Q: A tyrosine on a helix, flanked by glutamates and nearby loops, marks the site on this target, a polyketide cyclase / dehydrase and lipid transport protein from Pseudomonadota.

Target: MPKVYNSIVVDAPVERVWSRIRNFHDFSWAPSLIKSCKKVGGGGGYSVGARRLLNGEFLDTLIAYSEIERRIMYSMDEGPSPVSSGEIYNYVGNLHLLPVTIDDTTFVEWSGSWESASTEAVEYMNTVYRSLLADLAAEFTSESRRSEWIDQ

Starting minibinder, 63 residues: SAKEILLDAYRDLLARYREAEARSARNRRRGRRGGRERDEREMERLARILRHLERIWAMMQRN

The two are predicted to dock like this:
């Protein structure tokens, strides 16, 4: 079973990071790759069964939600190649926040697992998740929030 | 940054592609059919992944 696992430390308390990302229909914290996030169906962004369409091509369904654990699990029901419904099956994503108590920061871990004979999706999803996590970390730095221009 | 993450991944895969290309050329000169065929399949796989990353890069350039 192919898997990806990626993590980052975000320089903010866990409640602030959770507040930013907990709405399934608000993906504005990762603007480098996510250009649109459209609600599909009638469910709210905190309810199992909520669906979202990212960039017109990733169709996700919220399958588990825990405020207490600060955990979001979802399926990716459709996606672009190499993660299309004809290429991979039973994709489960798992986004989980843990407090790093000694310095009041947040450990964010993001995993995915699926069924496939191909390894192309591993390198692809590692790149996607690492890019999304980099944007999340940048959301909570004053220089990165203002402009990518300052970092150059 | 997200863009730097993508560029680093792309450069790594391109370097792996170039390495397979060099191995394939050496194996061809030495008559090592099995090694050449393995390297050619790896090059094809890497080329597909590189194209997928190019599509991500294009998305990152959109407003």
């Amino acid at each position: 079973m192919p898997k990806v696992y990626n993590s980052i430390v975000v320089d903010a308390p866990v409640e602030r990071v959770w507040s930013r990302i907990r709405n399934f229909h608000d993906f504005s914290w990762a603007p480098s790759l996510i250009k649109s996030c459209k609600k599909v169906g009638g469910g709210g962004g905190y309810s199992v069964g909520a669906r979202r369409l990212l960039n017109g091509e990733f169709l996700d369904t919220l399958i588990a939600y825990s405020e207490i654990e600060r955990r979001i699990m979802y399926s990716m029901d459709e996606g672009p190649s190499p993660v299309s419904s004809g290429e991979i099956y039973n994709y489960v994503g798992n986004l989980h926040l843990l407090p790093v108590t000694i310095d009041d920061t947040t450990f964010v871990e993001w995993s995915g697992s699926w069924e496939s004979a191909s390894t192309e999706a591993v390198e692809y999803m590692n790149t996607v998740y690492r890019s999304l996590l980099a944007d999340l970390a940048a959301e909570f730095t004053s220089e990165s929030r203002r402009s990518e221009w300052i970092d150059q | 940054s997200a863009k730097e993450i993508l560029l680093d991944a792309y450069r790594d895969l391109l370097a792996r592609y170039r390495e397979a290309e060099a191995r394939s050329a050496r194996n061809r000169r030495r008559g090592r059919r099995g090694g050449r065929e393995r390297d050619e399949r790896e090059m094809e796989r890497l080329a597909r992944i590189l194209r997928h990353l190019e599509r991500i890069w294009a998305m990152m350039q959109r407003n």

How are its mutants judged?

A: Each is compared with the parent sequence, the best design so far. Every structure and every effect on binding comes from computation, not experiment.

Q: Any binding penalty from R48A?

A: Yes, a large predicted one. R48, on the binder's second helix, lies against target E120 and forms a salt bridge with it. Alanine has neither the reach nor the charge, which may be why the mutant finds no reliable placement.

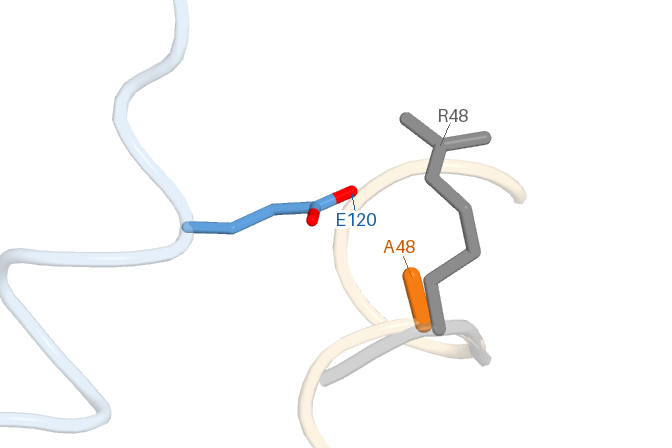
R48A beside target E120, with the old side chain gray, the new one orange and target residues blue, as in all close-ups. Throughout, dashed lines are the polar contacts of just the one model drawn; the discussion ignores those that don't recur across predictions.

Q: Is A2S bad news for binding?

A: Yes, very bad in the prediction. A2, on the first helix, rests on target S131. With serine the docking becomes uncertain; perhaps a hydroxyl fits poorly there.

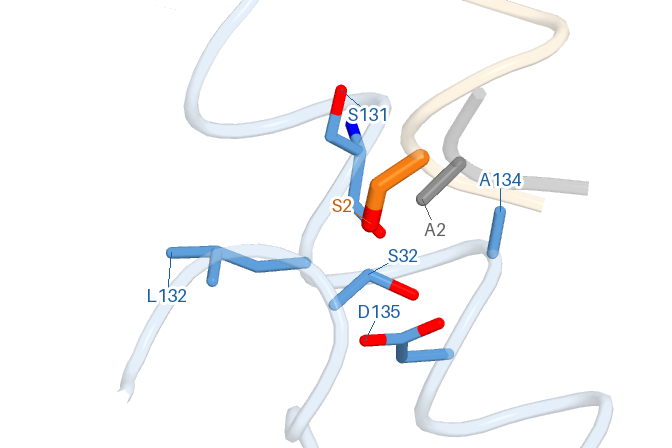
A2S near target S131, A134 and D135.

Q: Explain what L53M with M60L does to binding.

A: The pair sharply impairs predicted binding. On the second helix, L53 touches target T127, while M60 meets loop residues S32 and L33. Both stay hydrophobic, so shape may matter, but no convincing complex emerges and neither change can be singled out.

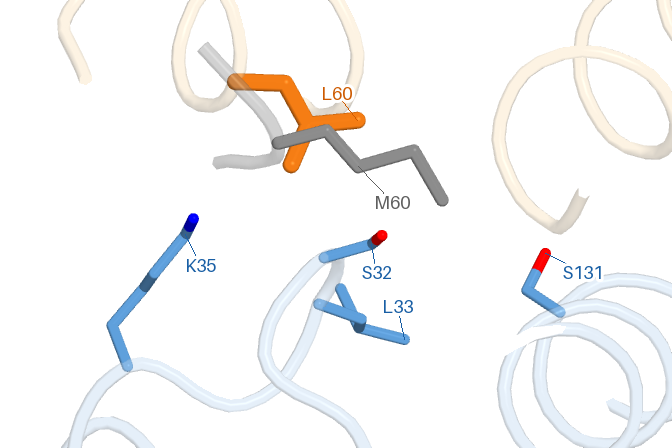
M60L near target S32, L33 and K35.

Q: Any penalty from M59A?

A: Yes, a heavy one is predicted. M59, late in the second helix, spans target L33, K35 and N55. Alanine is probably too short to cover them, and the binder has no settled position.

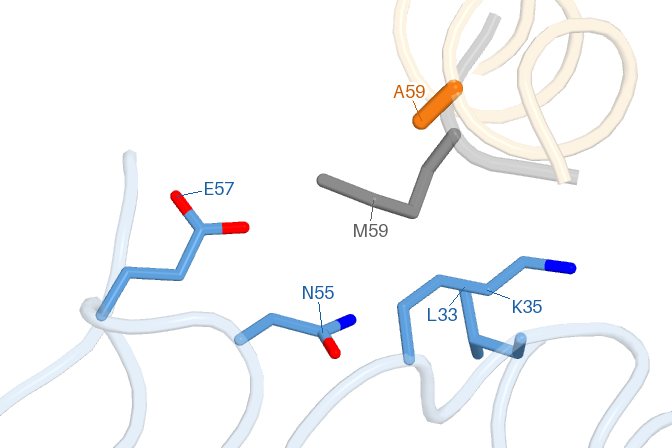
M59A near target L33, K35 and N55.

Q: Is R16W with R55K bad news?

A: Yes, predicted binding falls steeply. First-helix R16 forms a salt bridge with target E123, and second-helix R55 hydrogen-bonds to the backbone of target S81. Tryptophan drops the charge and lysine shortens the reach. The docking turns unreliable, and either could be responsible.

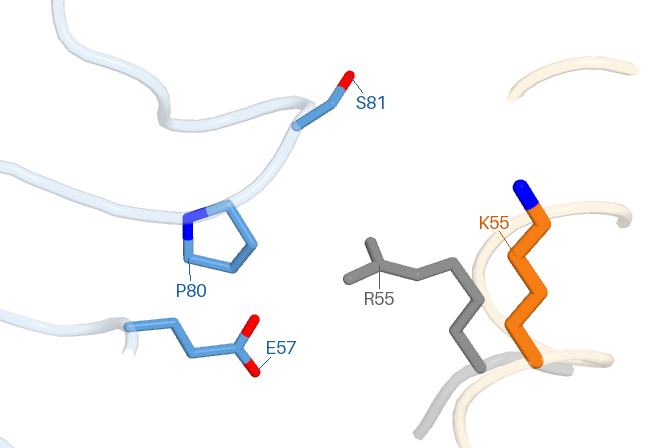
R55K near target E57, P80 and S81.

Q: Explain what E42R with R55A does.

A: It enhances predicted binding, and this mutant becomes the parent sequence. Position 42, on the second helix, has no lasting target contact before or after, and A55 gives up the bond to S81.

The binder seems to resettle: L6 and I56 gain target T127 and L13 gains target E123, while H52 leaves S81 and M59 leaves K35 and N55. Closer packing along the target helix may explain the gain, though the credit belongs to the pair.

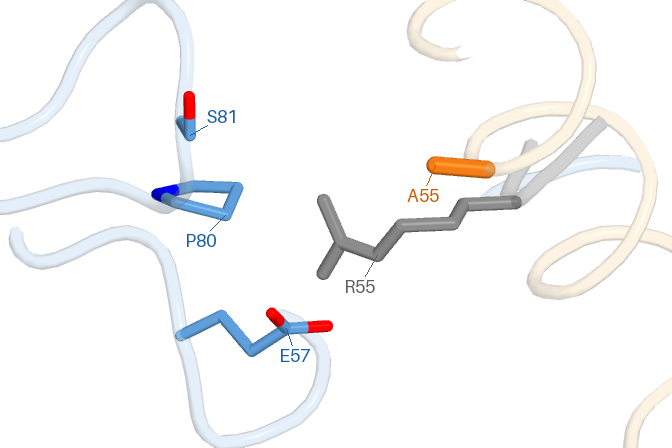
R55A near target E57, P80 and S81.

Q: Any penalty from A2K with L6M?

A: Yes, a large computed one, with no dependable placement. In the first helix, A2 nestles against target S131 and hydrogen-bonds to it through the backbone, while L6 touches T127. Lysine may crowd that spot, or methionine may fit less well.

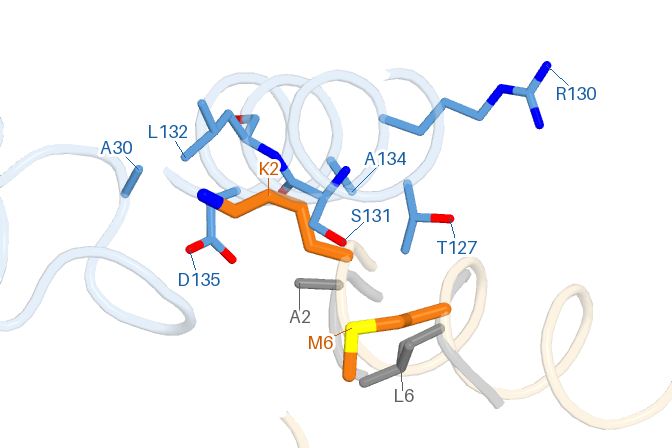
A2K and L6M near target T127, R130 and S131.

Q: Is M59I bad news?

A: Yes, predicted binding weakens. M59 now lies on target L33 and F58; isoleucine keeps L33 but trades F58 for K35. Binder I56 loses target V128, the backbone bond to K35 passes from M60 to R62, and R62 loses a salt bridge with target E57. The shorter, branched side chain apparently shifts this end of the helix.

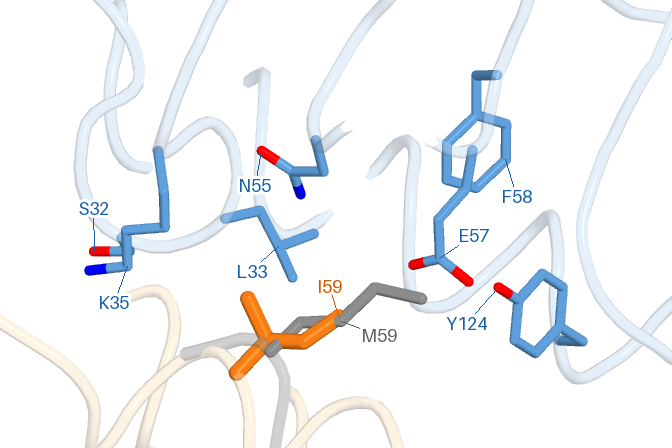
M59I near target L33, K35 and F58.

Q: Explain what I49V does.

A: It greatly impairs predicted binding. Second-helix I49 rests against target E120 and E123, and so does valine, while binder H52 regains target S81. These contacts don't account for the drop.

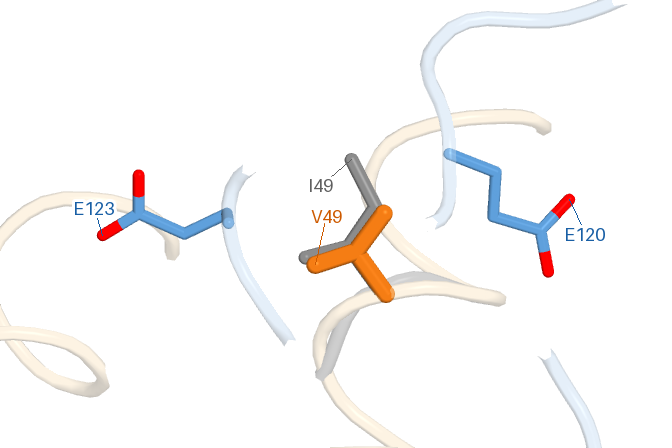
I49V beside target E120 and E123.

Q: Any penalty from L6K with M59R?

A: Yes, a severe one in the prediction. L6 touches target T127, and M59 touches L33 and F58. Putting charges into these greasy contacts plausibly explains why no clear docking remains, though their separate costs are unknown.

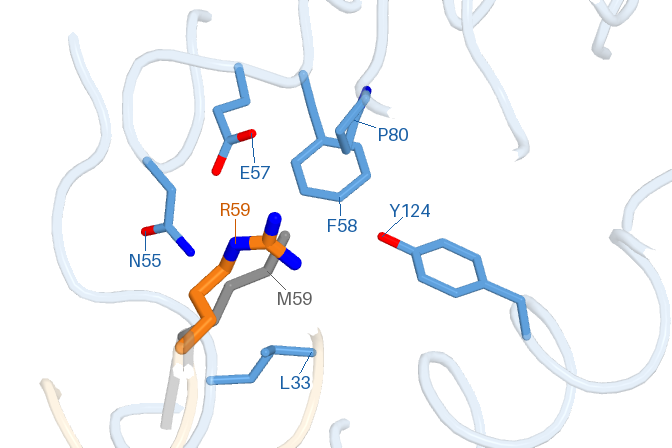
M59R near target L33, E57 and F58.

Q: Is M60Y bad news?

A: Yes, predicted binding is far weaker. M60 leans on target L33, with a backbone hydrogen bond to K35. A rigid ring may not fit where flexible methionine does, and the binder's position becomes doubtful.

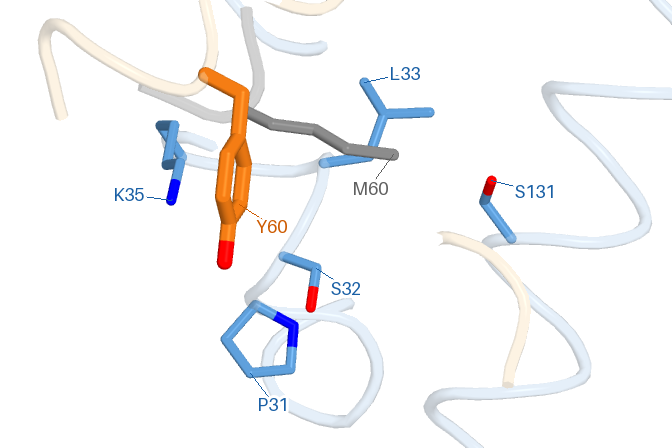
M60Y near target S32, L33 and K35.

Q: Explain what R48M with L53E does.

A: It badly impairs predicted binding, leaving no trustworthy complex. Methionine cannot keep R48's salt bridge to target E120. Glutamate replaces the leucine on target T127, bringing negative charge near an already acidic helix. Either could hurt.

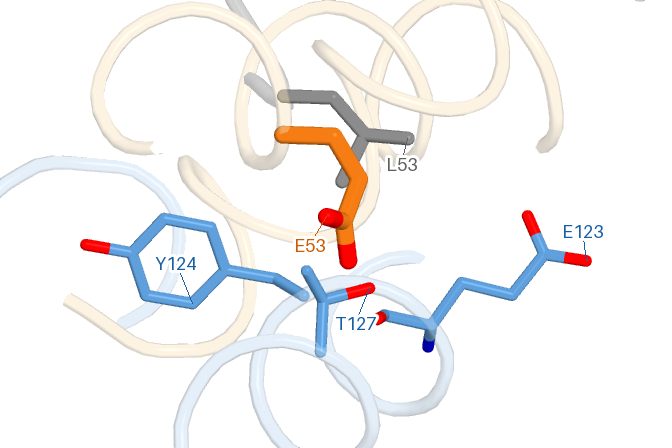
L53E near target E123, Y124 and T127.

Q: Any penalty from I49S?

A: None; the prediction is a bonus, and this mutant is the new parent sequence. Isoleucine's contacts with target E120 and E123 disappear, and serine makes no lasting ones. A small polar residue may suit these carboxylates better than a hydrophobic one. Size alone cannot be the reason, since valine fares so poorly.

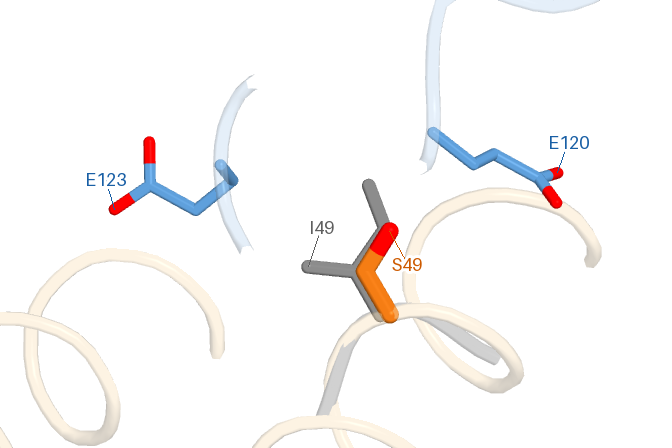
I49S beside target E120 and E123.

Q: Is D12R with M59I bad news?

A: Neither good nor bad: predicted binding is about level, so the parent sequence stays. First-helix D12 has no regular target contact; arginine forms a salt bridge with target E123 but sits near positive R130. I59 again swaps F58 for K35. Binder I56 loses V128, and M60 loses L33 and K35 as R62 takes up K35. Gains and losses may cancel.

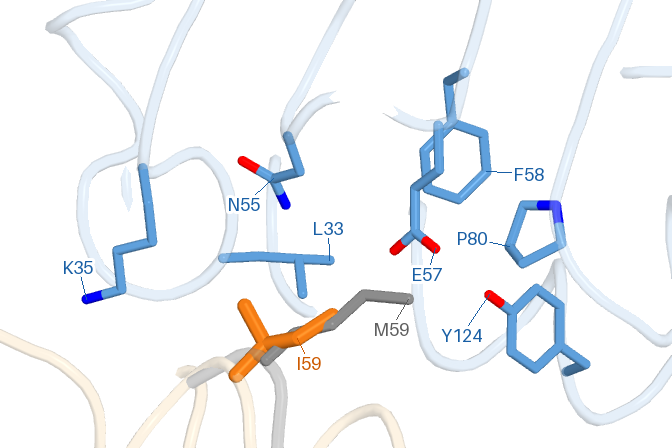
M59I near target L33, K35 and F58.

Q: Explain what I56W with M59I does.

A: It leaves predicted binding essentially unchanged and is not kept. Second-helix I56 sits on target Y124, T127 and V128. Tryptophan drops T127, reaches L33 and F58, and hydrogen-bonds to Y124, while I59 touches only K35.

Binder R16 bridges to E123, and H52 hydrogen-bonds to E120 and the S81 backbone. However, L6, R48 and M60 lose packing on T127, E120 and L33, respectively, which may offset this.

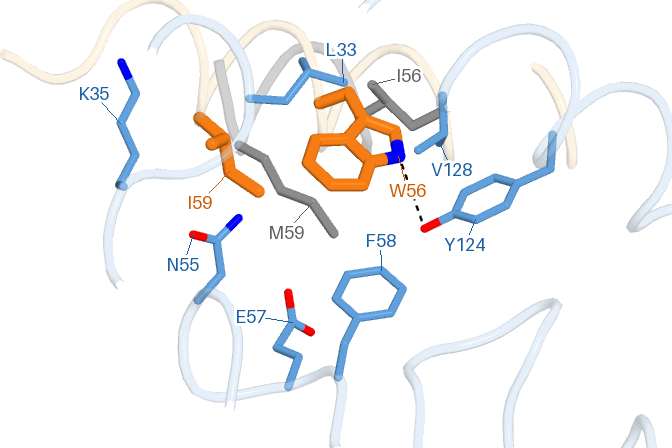
I56W and M59I near target L33, K35, F58 and Y124.

Q: Any penalty from H52G with I56W?

A: Yes, a large one is predicted, and the docking is unresolved. Glycine removes the second-helix ring that rests on target P82 and may loosen the helix, while tryptophan adds bulk where isoleucine meets Y124, T127 and V128. The effects can't be separated here.

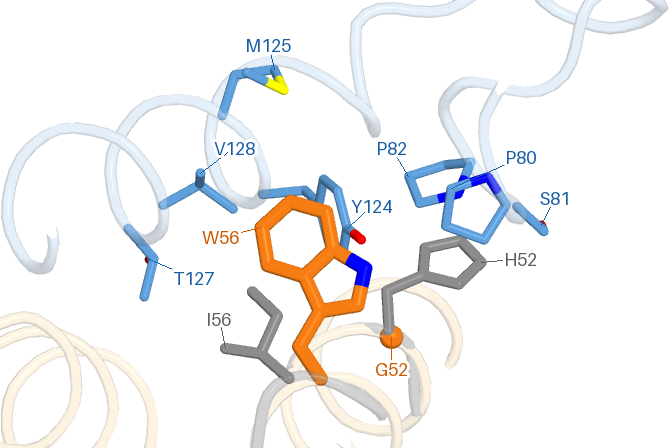
H52G and I56W near target P82, Y124 and V128.

Q: Is I56W alone bad news?

A: Yes, predicted binding drops sharply. Tryptophan again keeps target Y124 and V128, bonds to Y124, and trades T127 for L33 and F58. Binder M59 leaves those two for N55, and L6 loses T127, although H52 gains a hydrogen bond to E120. W56 seems to compete with M59 for one patch, which would explain why it is tolerated beside I59.

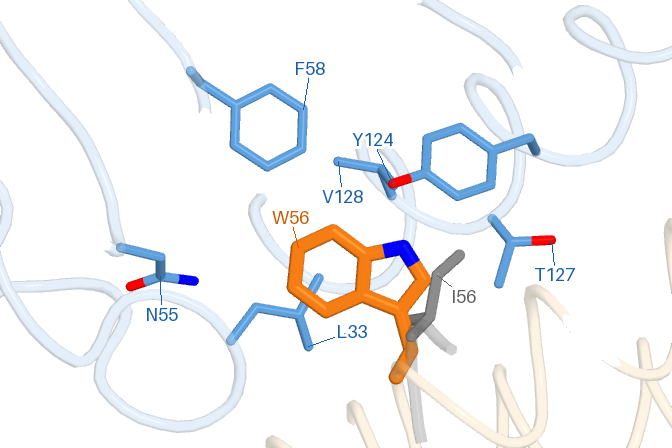
I56W near target L33, F58, Y124 and V128.

Q: Which design comes out best?

A: The one carrying E42R, I49S and R55A. Its modelled interface is confident, and its predicted binding is far better than the starting design's.

Final sequence: SAKEILLDAYRDLLARYREAEARSARNRRRGRRGGRERDERRMERLARSLRHLEAIWAMMQRN

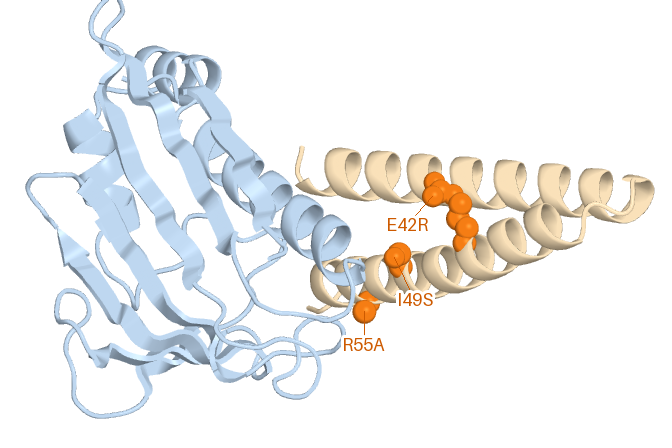
The final complex, target pale blue and binder pale orange, with side chains that differ from the start as orange spheres.

Q: What does this target want from a binder?

A: The predictions favor hydrophobic side chains along the target helix: binder I56 on Y124, T127 and V128, L6 and L53 on T127, I5 on R130, L13 on E123, and a small A2 against S131. They favor flexible methionines at 59 and 60 over target L33, with M59 also reaching F58. Binder R48 supplies positive charge for E120, and H52 rests on P82.

Serine is preferred to isoleucine or valine at 49, and A55 is favored together with R42. The predictions argue against shortening R48 or M59, serine at 2, tyrosine at 60, and tryptophan at 56 beside M59. Charges at hydrophobic positions also look unfavorable, though they appear only in paired changes.